Q: What is the target, and how does the starting design sit on it?

Target, a bacterial DUF4307 domain-containing protein: MHLNQRYGNARQLNWKVPAIIALALGLPWLIWSATHHSLPEIRYTLISFESDPTSTTPSIDITYEVKRRNPMVPITCTLVARDIDKNIVGEFADQIPATTTSVSTRKTRVLARSIPVNAAVIRCATT

Starting design, an 89-residue minibinder: HFVEETMRILREIIRTLRILHRAIDEGSMEYNPEELRRDIERFKRQILRQERIFRRIARERGVSLIDQIRVFSLFGMVEEVLNTILRLL

The predicted pose of the binder on its target:
């Protein structure tokens, strides 16, 4: 089918003037955006979480990945465990020491006061 | 059937979102950051709405606690992958 004819049709008059104006305004914004959208100094990604709902000890095992631009700076990542209603039922501060590699895979257990269903890394910051 | 289909759909959503996350993180796709952020936020609101609907239906049909935990764990993972993508944008 031919949807493409609805785009870019029949506009031939003075198109270059608006295009030049858009380019002149867009380049400074793009450069500013590129310099402010660089990768953050600490990135973290949740890989998985697992809990045993039949266990008598409420806890959740969290696997996550942290990428640091400067691995020589120690950081602390705050982990939370949440129940079925999304209430926070456990917290843990994982202290990650200085390393030689930029990527650290962390496996940590967070103890909870009631049955945890979900987990998250809510922030990572320099110690 | 209802629980199993819901879990299957959520797993497919997670898989698709992880592919999107990798494409954004590696710079291997072209996108408008503001437009993509709006789409992701809209999808997140839809997921949260579906979670509330599932919670109501699960109570009405007497879905076991274990099955509820399994489904809500998947909903939680969808939300976390969406949040991870939003942090990149």
């Amino acid at each position: 089918m031919h949807l493409n004819q609805r785009y870019g049709n029949a506009r031939q008059l003075n198109w270059k003037v608006p295009a030049i104006i858009a380019l002149a305004l867009g380049l400074p914004w793009l450069i500013w955006s590129a310099t402010h959208h660089s990768l953050p100094e600490i990135r973290y990604t949740l890989i998985s979480f697992e809990s045993d709902p039949t266990s008598t000890t409420p806890s959740i095992d969290i696997t996550y990945e942290v990428k640091r631009r400067n691995p020589m700076v120690p950081i602390t990542c705050t982990l939370v465990a949440r129940d079925i209603d999304k209430n926070i039922v456990g917290e843990f501060a994982d202290q990650i020491p200085a390393t030689t590699t930029s990527v650290s895979t962390r496996k940590t257990r967070v103890l909870a006061r009631s049955i945890p269903v979900n987990a998250a890394v809510i922030r990572c910051a320099t110690t | 059937h209802f629980v199993e289909e819901t879990m299957r759909i959520l797993r497919e959503i997670i898989r698709t979102l992880r592919i999107l996350h990798r494409a954004i993180d590696e710079g291997s796709m072209e996108y408008n950051p503001e437009e993509l952020r709006r789409d992701i936020e809209r999808f997140k609101r839809q997921i949260l709405r579906q979670e509330r609907i599932f919670r109501r239906i699960a109570r009405e049909r007497g879905v076991s606690l274990i099955d509820q935990i399994r489904v809500f764990s998947l909903f939680g993972m969808v939300e976390e992958v969406l949040n991870t993508i939003l942090r990149l944008l």

A: The structures and binding effects here all come from modelling, so experiments could tell a different story. Binder helices 1 and 3 meet the target strand running from R43 to F49, with helix 3 also reaching target I84, V117 and A120. Helix 2 makes salt bridges to target D85 and K86.

Q: What happens when the binder takes the substitutions E51D and E80L?

A: Predicted binding is reduced. In the start, helix 2's E51 pairs with target K86, and helix 3's E80 rests against target L46 and A120. Aspartate shortens the reach and leucine removes a charge, but this candidate cannot be placed reliably enough to tell which matters.

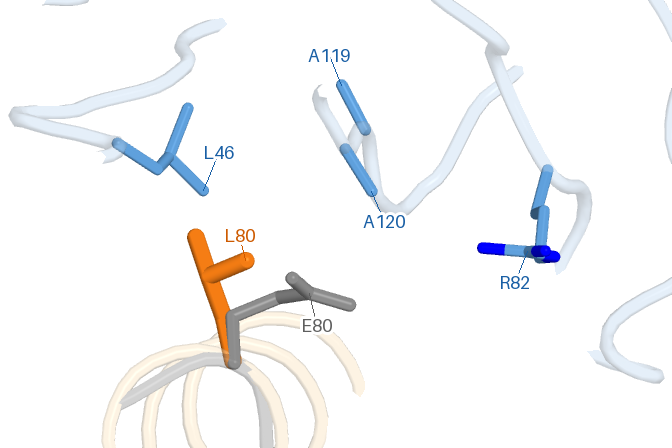
E80L near target L46, R82, A119 and A120, with the old side chain gray, the new one orange and target residues blue. Throughout, dashed lines are the polar contacts of just the one model drawn; only those that persist from model to model count as bonds in the text.

Q: What about R18N with L89I?

A: The pair is predicted to be deleterious. R18, on helix 1, hydrogen-bonds to the backbone of target I47, while terminal L89 has no consistent partner. Asparagine may be too short for that bond, though the new placement is uncertain.

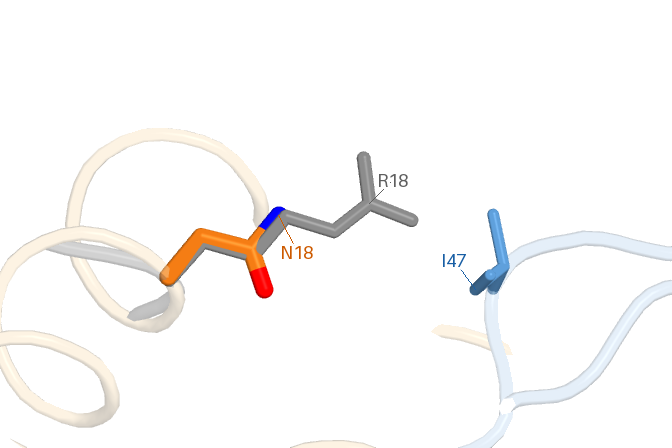
R18N beside target I47.

Q: And R87A alone?

A: It is predicted to diminish binding. R87, on helix 3, lies against target Y44 and hydrogen-bonds to its backbone. No dependable arrangement emerges with alanine, whose methyl group presumably replaces neither interaction.

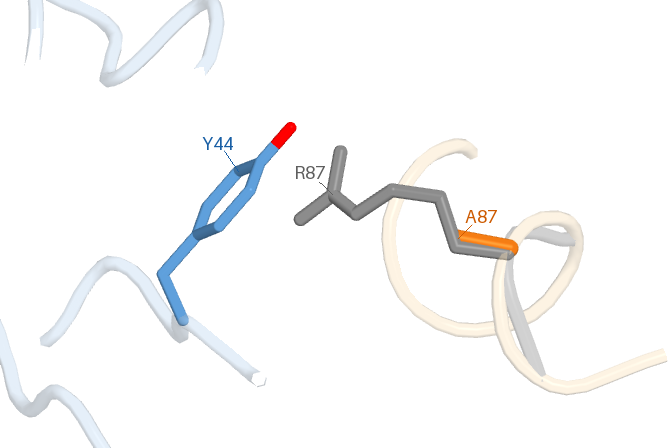
R87A beside target Y44.

Q: How do I69D and E80Q fare?

A: Predicted binding falls, so the start remains the parent sequence. Helix 3's I69 makes a hydrophobic contact with target V117, a plausibly poor setting for aspartate, and glutamine removes the charge near target L46 and A120. The docking is uncertain and neither substitution is isolated.

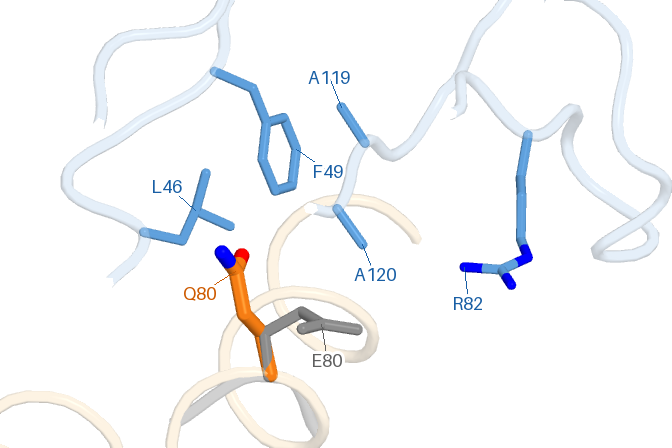
E80Q among target L46, F49, R82, A119 and A120.

Q: What does H21Y do on helix 1?

A: Predicted binding is essentially unchanged, and the parent sequence stays. Histidine sits against target T45, whereas tyrosine only grazes it. The binder shifts, and its R87 loses the bond to the target Y44 backbone.

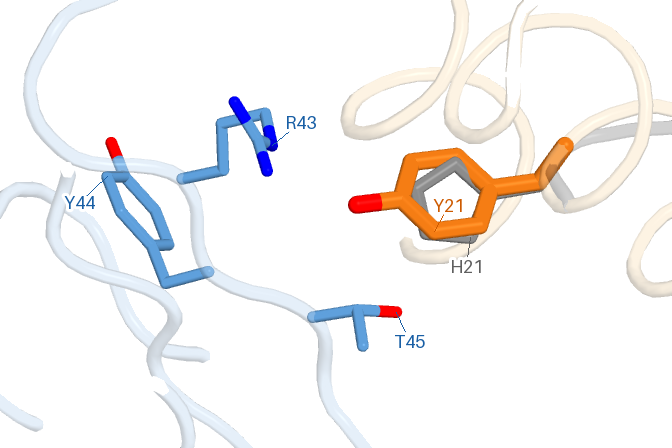
H21Y near target R43, Y44 and T45.

Q: What about D25E with F72H?

A: They are predicted to be neutral and are not kept. On helix 1, glutamate preserves aspartate's salt bridges to target R43 and K67. On helix 3, histidine meets target I84 as phenylalanine does. Although the binder moves a little, the retained charge and ring seem to do the same jobs.

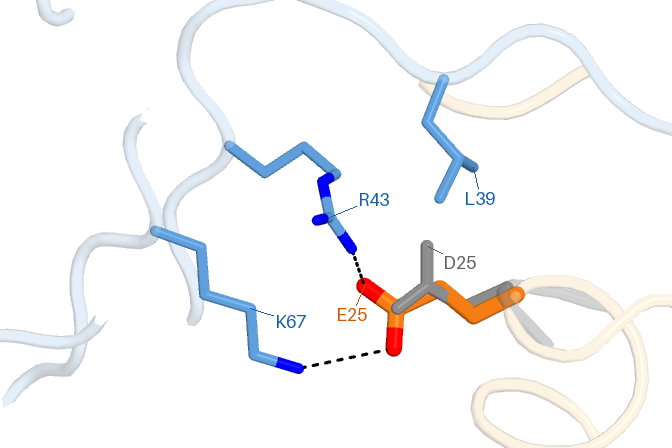
D25E with target L39, R43 and K67.

Q: How about T84N and R87Y, both on helix 3?

A: Predicted binding is improved, and this becomes the parent sequence. Threonine simply leans on target T45; asparagine keeps that contact and hydrogen-bonds to T45 and the target L46 backbone. Tyrosine gives up arginine's bond to the target Y44 backbone, but lies against target P40 and Y44 and bonds to the I42 backbone. The binder resettles, bringing its L88 onto target L39. An amide suits exposed strand backbone and a ring suits proline and tyrosine, so both could contribute.

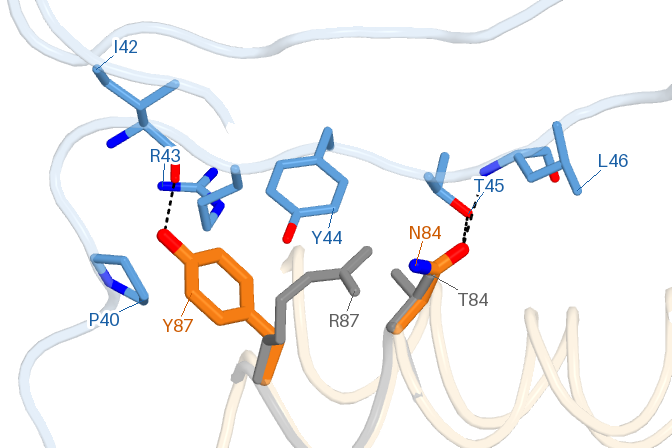
T84N and R87Y along target P40 and I42 through L46.

Q: What does H21Y do in this background?

A: Here it is predicted to boost binding, and it is carried forward. Tyrosine keeps histidine's contact with target T45 and adds a hydrogen bond to the target Y44 backbone. As the binder shifts, its R22 pairs with target E65. The earlier neutral result suggests that tyrosine's value depends on the placement set by binder N84 and Y87.

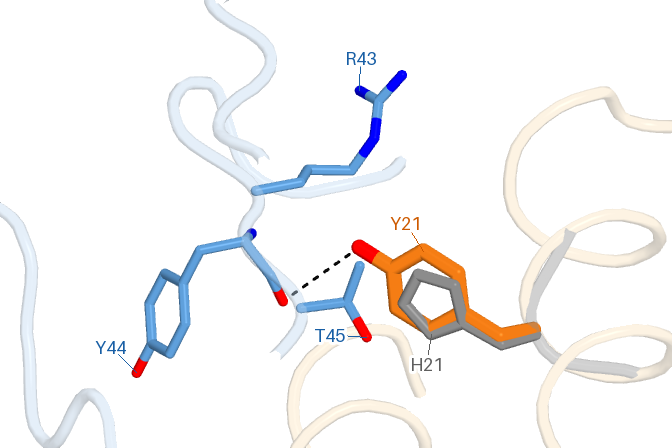
H21Y beside target R43, Y44 and T45.

Q: And Y21F together with M29Y?

A: The combination is predicted to be deleterious. Phenylalanine still meets target T45 but lacks the hydroxyl to bond with the target Y44 backbone. In the binder's loop, M29 has no regular partner and tyrosine only brushes target L30 and I31. The missing bond is a likely cause, though not an isolated one.

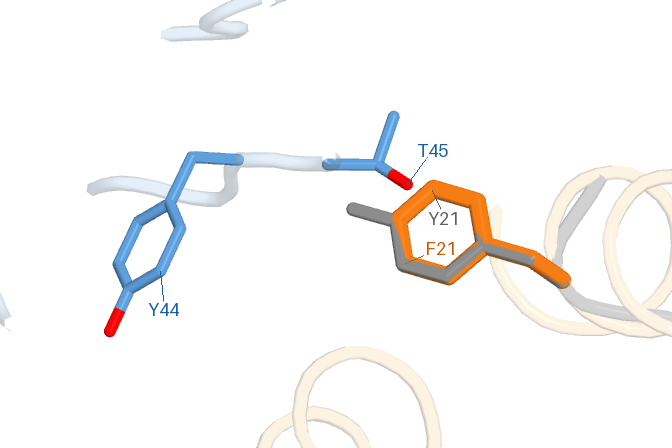
Y21F near target Y44 and T45.

Q: What comes of Q46E with Y87R?

A: Predicted binding is sharply reduced. Binder position 46, on helix 2, has no lasting contact either way. Arginine bonds to the target Y44 backbone but gives up tyrosine's contact with target P40. The binder moves, breaking its links from R18 to target L46, Y21 to target Y44, and R22 to target E65.

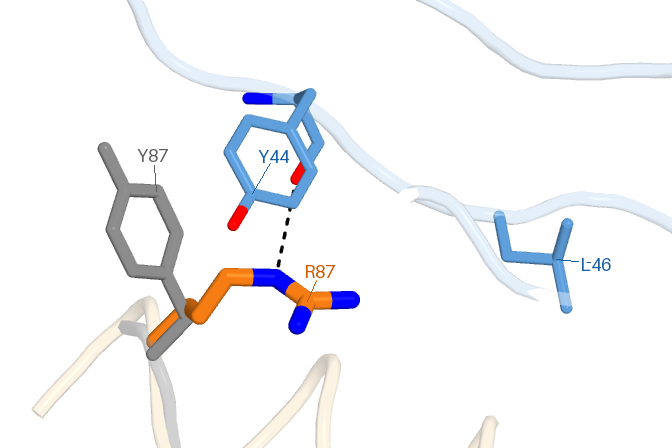
Y87R with target Y44 and L46.

Q: And E12A with Y87R?

A: This too is predicted to diminish binding greatly. Helix 1's position 12 holds no target contact before or after. Arginine again lacks the contact with target P40, and the same three links break, which points to the shared substitution.

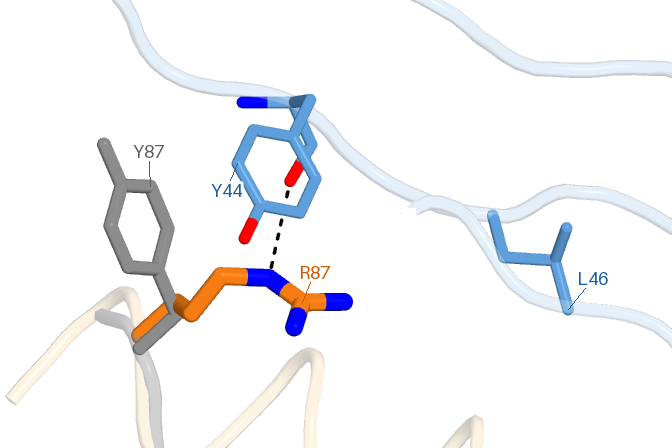
Y87R next to target Y44 and L46.

Q: What is the effect of S73N on helix 3?

A: Predicted binding is reduced. Serine touches target F49 and hydrogen-bonds to the target V117 backbone. Asparagine keeps only the F49 contact, and the binder shifts, perhaps because the larger side chain fits poorly.

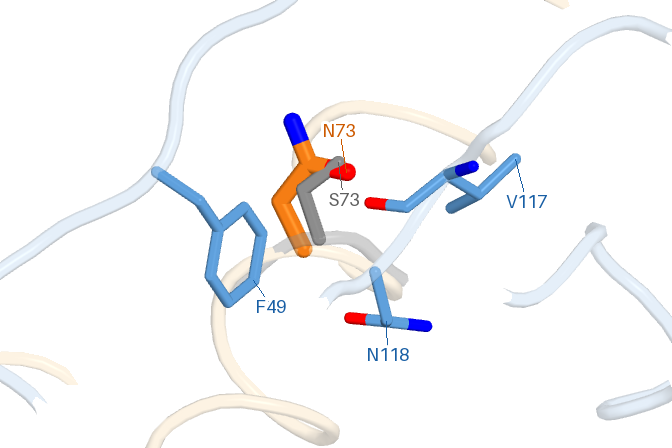
S73N among target F49, V117 and N118.

Q: What about F2M, at the start of helix 1?

A: It is predicted to be beneficial and joins the parent sequence. Phenylalanine has no consistent partner, while flexible methionine just reaches target L13. So faint a contact does not really explain the gain.

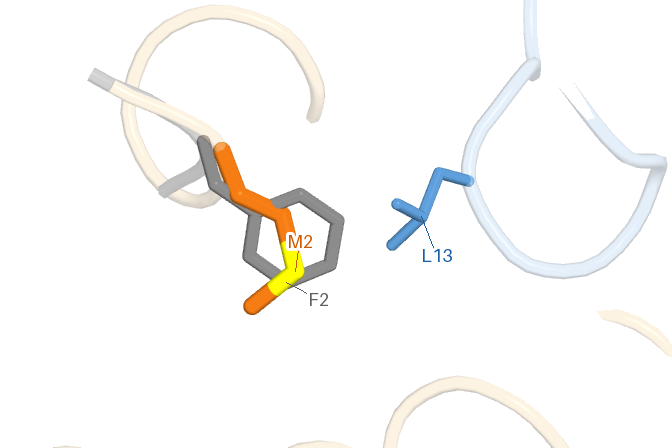
F2M near target L13.

Q: How does Q46E fare with S73A?

A: Predicted binding is improved, and both are kept. Unlike glutamine, glutamate lies against V17 and I21 on a target helix, presumably through its carbon chain. Binder T6 and F43 also gain contacts with target W15 and I21. Alanine retains target F49 but loses serine's bond to target V117. That bond therefore seems dispensable, and bulk may better explain asparagine's result. The credit cannot be divided between the two substitutions.

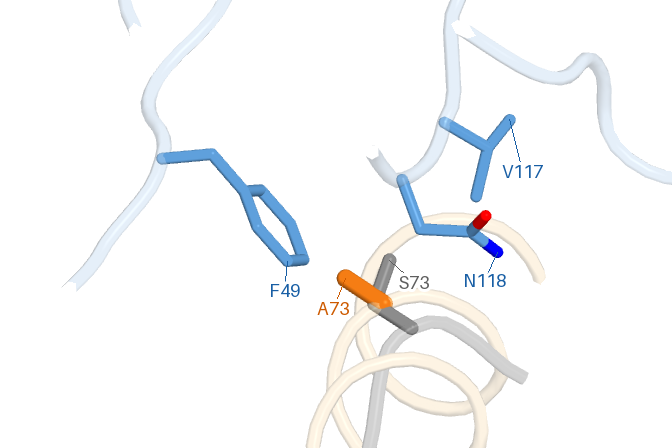
S73A beside target F49, V117 and N118.

Q: What does M29R do in the loop?

A: It is predicted to be neutral and is not adopted. Methionine now rests on target W29, and arginine does likewise, as either long side chain can against a broad ring.

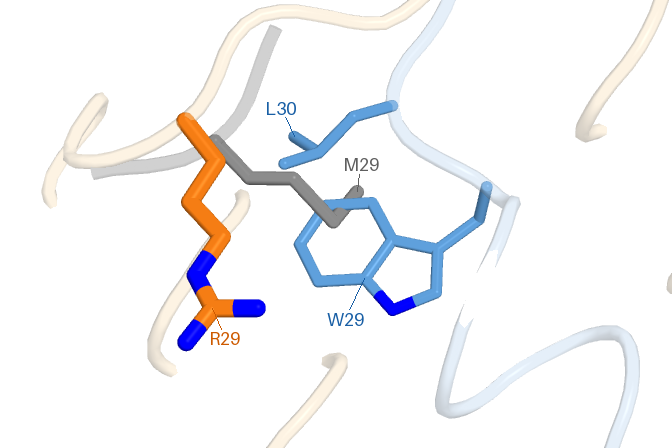
M29R with target W29 and L30.

Q: What about Y87R by itself?

A: Predicted binding drops steeply. Arginine holds target Y44 but leaves P40, and the shifted binder loses the bonds from its R18 and Y21 to the backbones of target L46 and Y44. With this substitution isolated, the inference is that the ring at 87 positions helix 1 as well as making its own contacts.

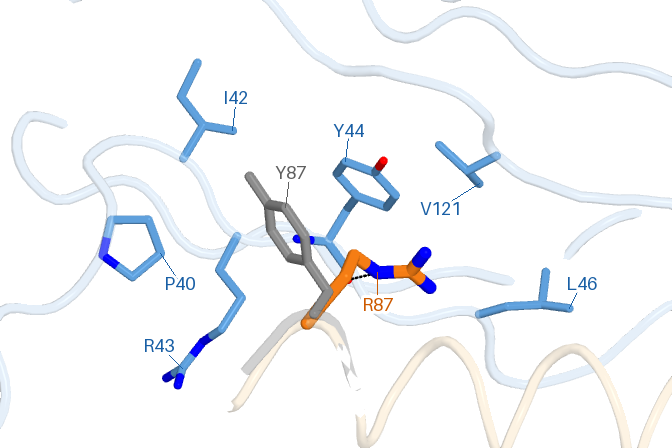
Y87R among target P40, I42, R43, Y44, L46 and V121.

Q: And R18Y?

A: It is predicted to diminish binding. Both residues hydrogen-bond to the backbones of target L46 and I47, but tyrosine leans on L46 where arginine leans on I47. The binder shifts, parting its M29 from target W29 and its F43 and E46 from target I21. Since asparagine also features in a poorer candidate, arginine's length and flexibility may be what fits.

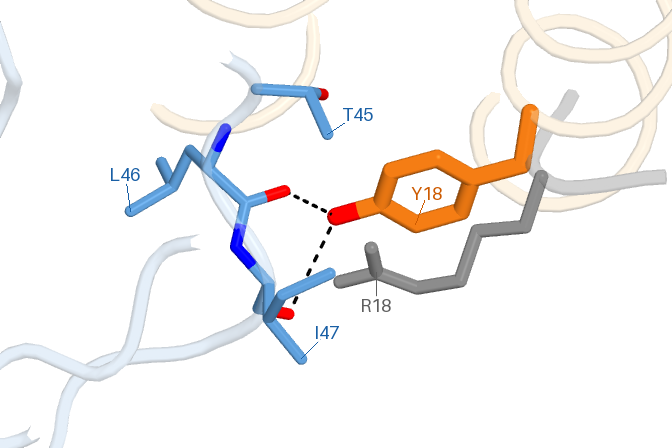
R18Y along target T45, L46 and I47.

Q: How about I53V on helix 2?

A: Predicted binding is about the same, so isoleucine stays. Valine preserves the contact with target L13 and also touches target Q12, suggesting that either branched hydrophobic residue serves.

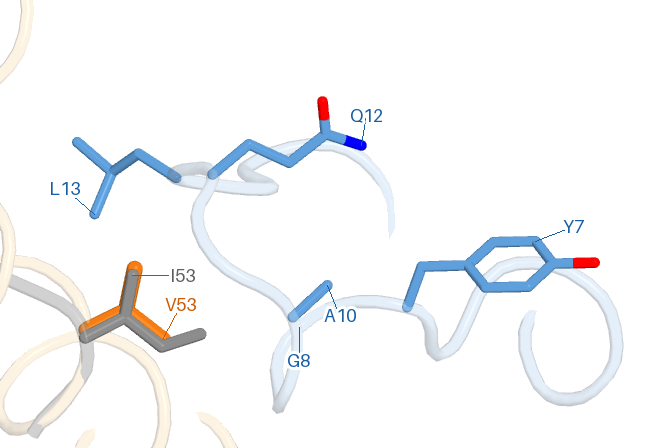
I53V near target A10, Q12 and L13.

Q: What happens with F43L and G76D?

A: They are predicted to be strongly deleterious. Helix 2's F43 covers target P18 and I21, while leucine only skims target I20. On helix 3, glycine hardly reaches target N118; aspartate hydrogen-bonds to it and pairs with target K86. Yet the binder moves, pulling its T6 and I9 off target W15 and its M29 off target W29. The polar gains apparently cannot offset the lost hydrophobic contact, and either substitution could drive the shift.

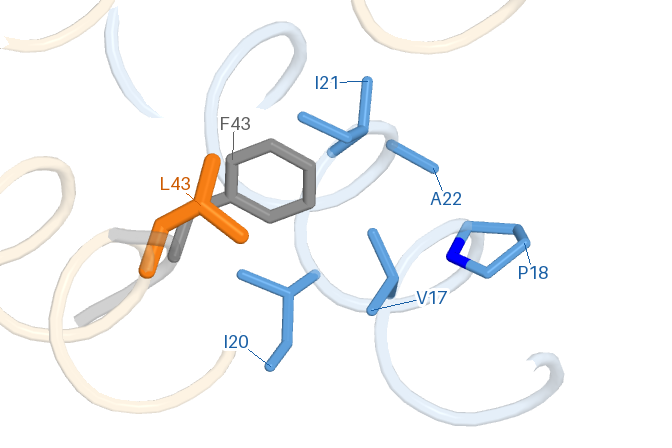
F43L beside target V17, P18, I20, I21 and A22.

Q: Which design comes out best?

A: The one carrying F2M, H21Y, Q46E, S73A, T84N and R87Y. Its predicted binding is greatly improved over the start, and its interface is modelled with confidence.

Final sequence: HMVEETMRILREIIRTLRILYRAIDEGSMEYNPEELRRDIERFKREILRQERIFRRIARERGVSLIDQIRVFALFGMVEEVLNNILYLL

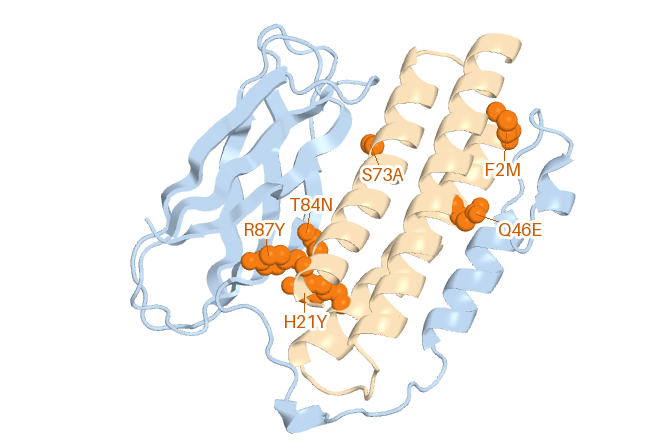
The final complex, with the target pale blue, the binder pale orange and side chains that differ from the start as orange spheres.

Q: What does this target want from a binder?

A: The predictions favor side chains that hydrogen-bond to the backbone of the target's Y44 to I47 stretch: on the binder, arginine at 18, tyrosine at 21 and probably asparagine at 84. The clearest preference is for tyrosine at binder 87, against target P40 and Y44.

They also favor hydrophobic cover for the target's N-terminal region, with binder M2, I53 and F54 on target L13, binder I9, L10 and F75 on target W15, and binder F43 on target P18 and I21. Charges complete the modelled interface: an acid at binder 25 faces target R43 and K67, binder E51 and E79 face target K86, and binder R22 and R55 face target E65 and D85.

Binder position 73 appears best kept small, while 29 and 53 tolerate some variation. The predictions argue against arginine or alanine at 87, tyrosine at 18 and asparagine at 73. Less certainly, since they come in pairs, they disfavor removing the hydroxyl at 21, replacing E80, shrinking F43, or putting aspartate at 69 or 76.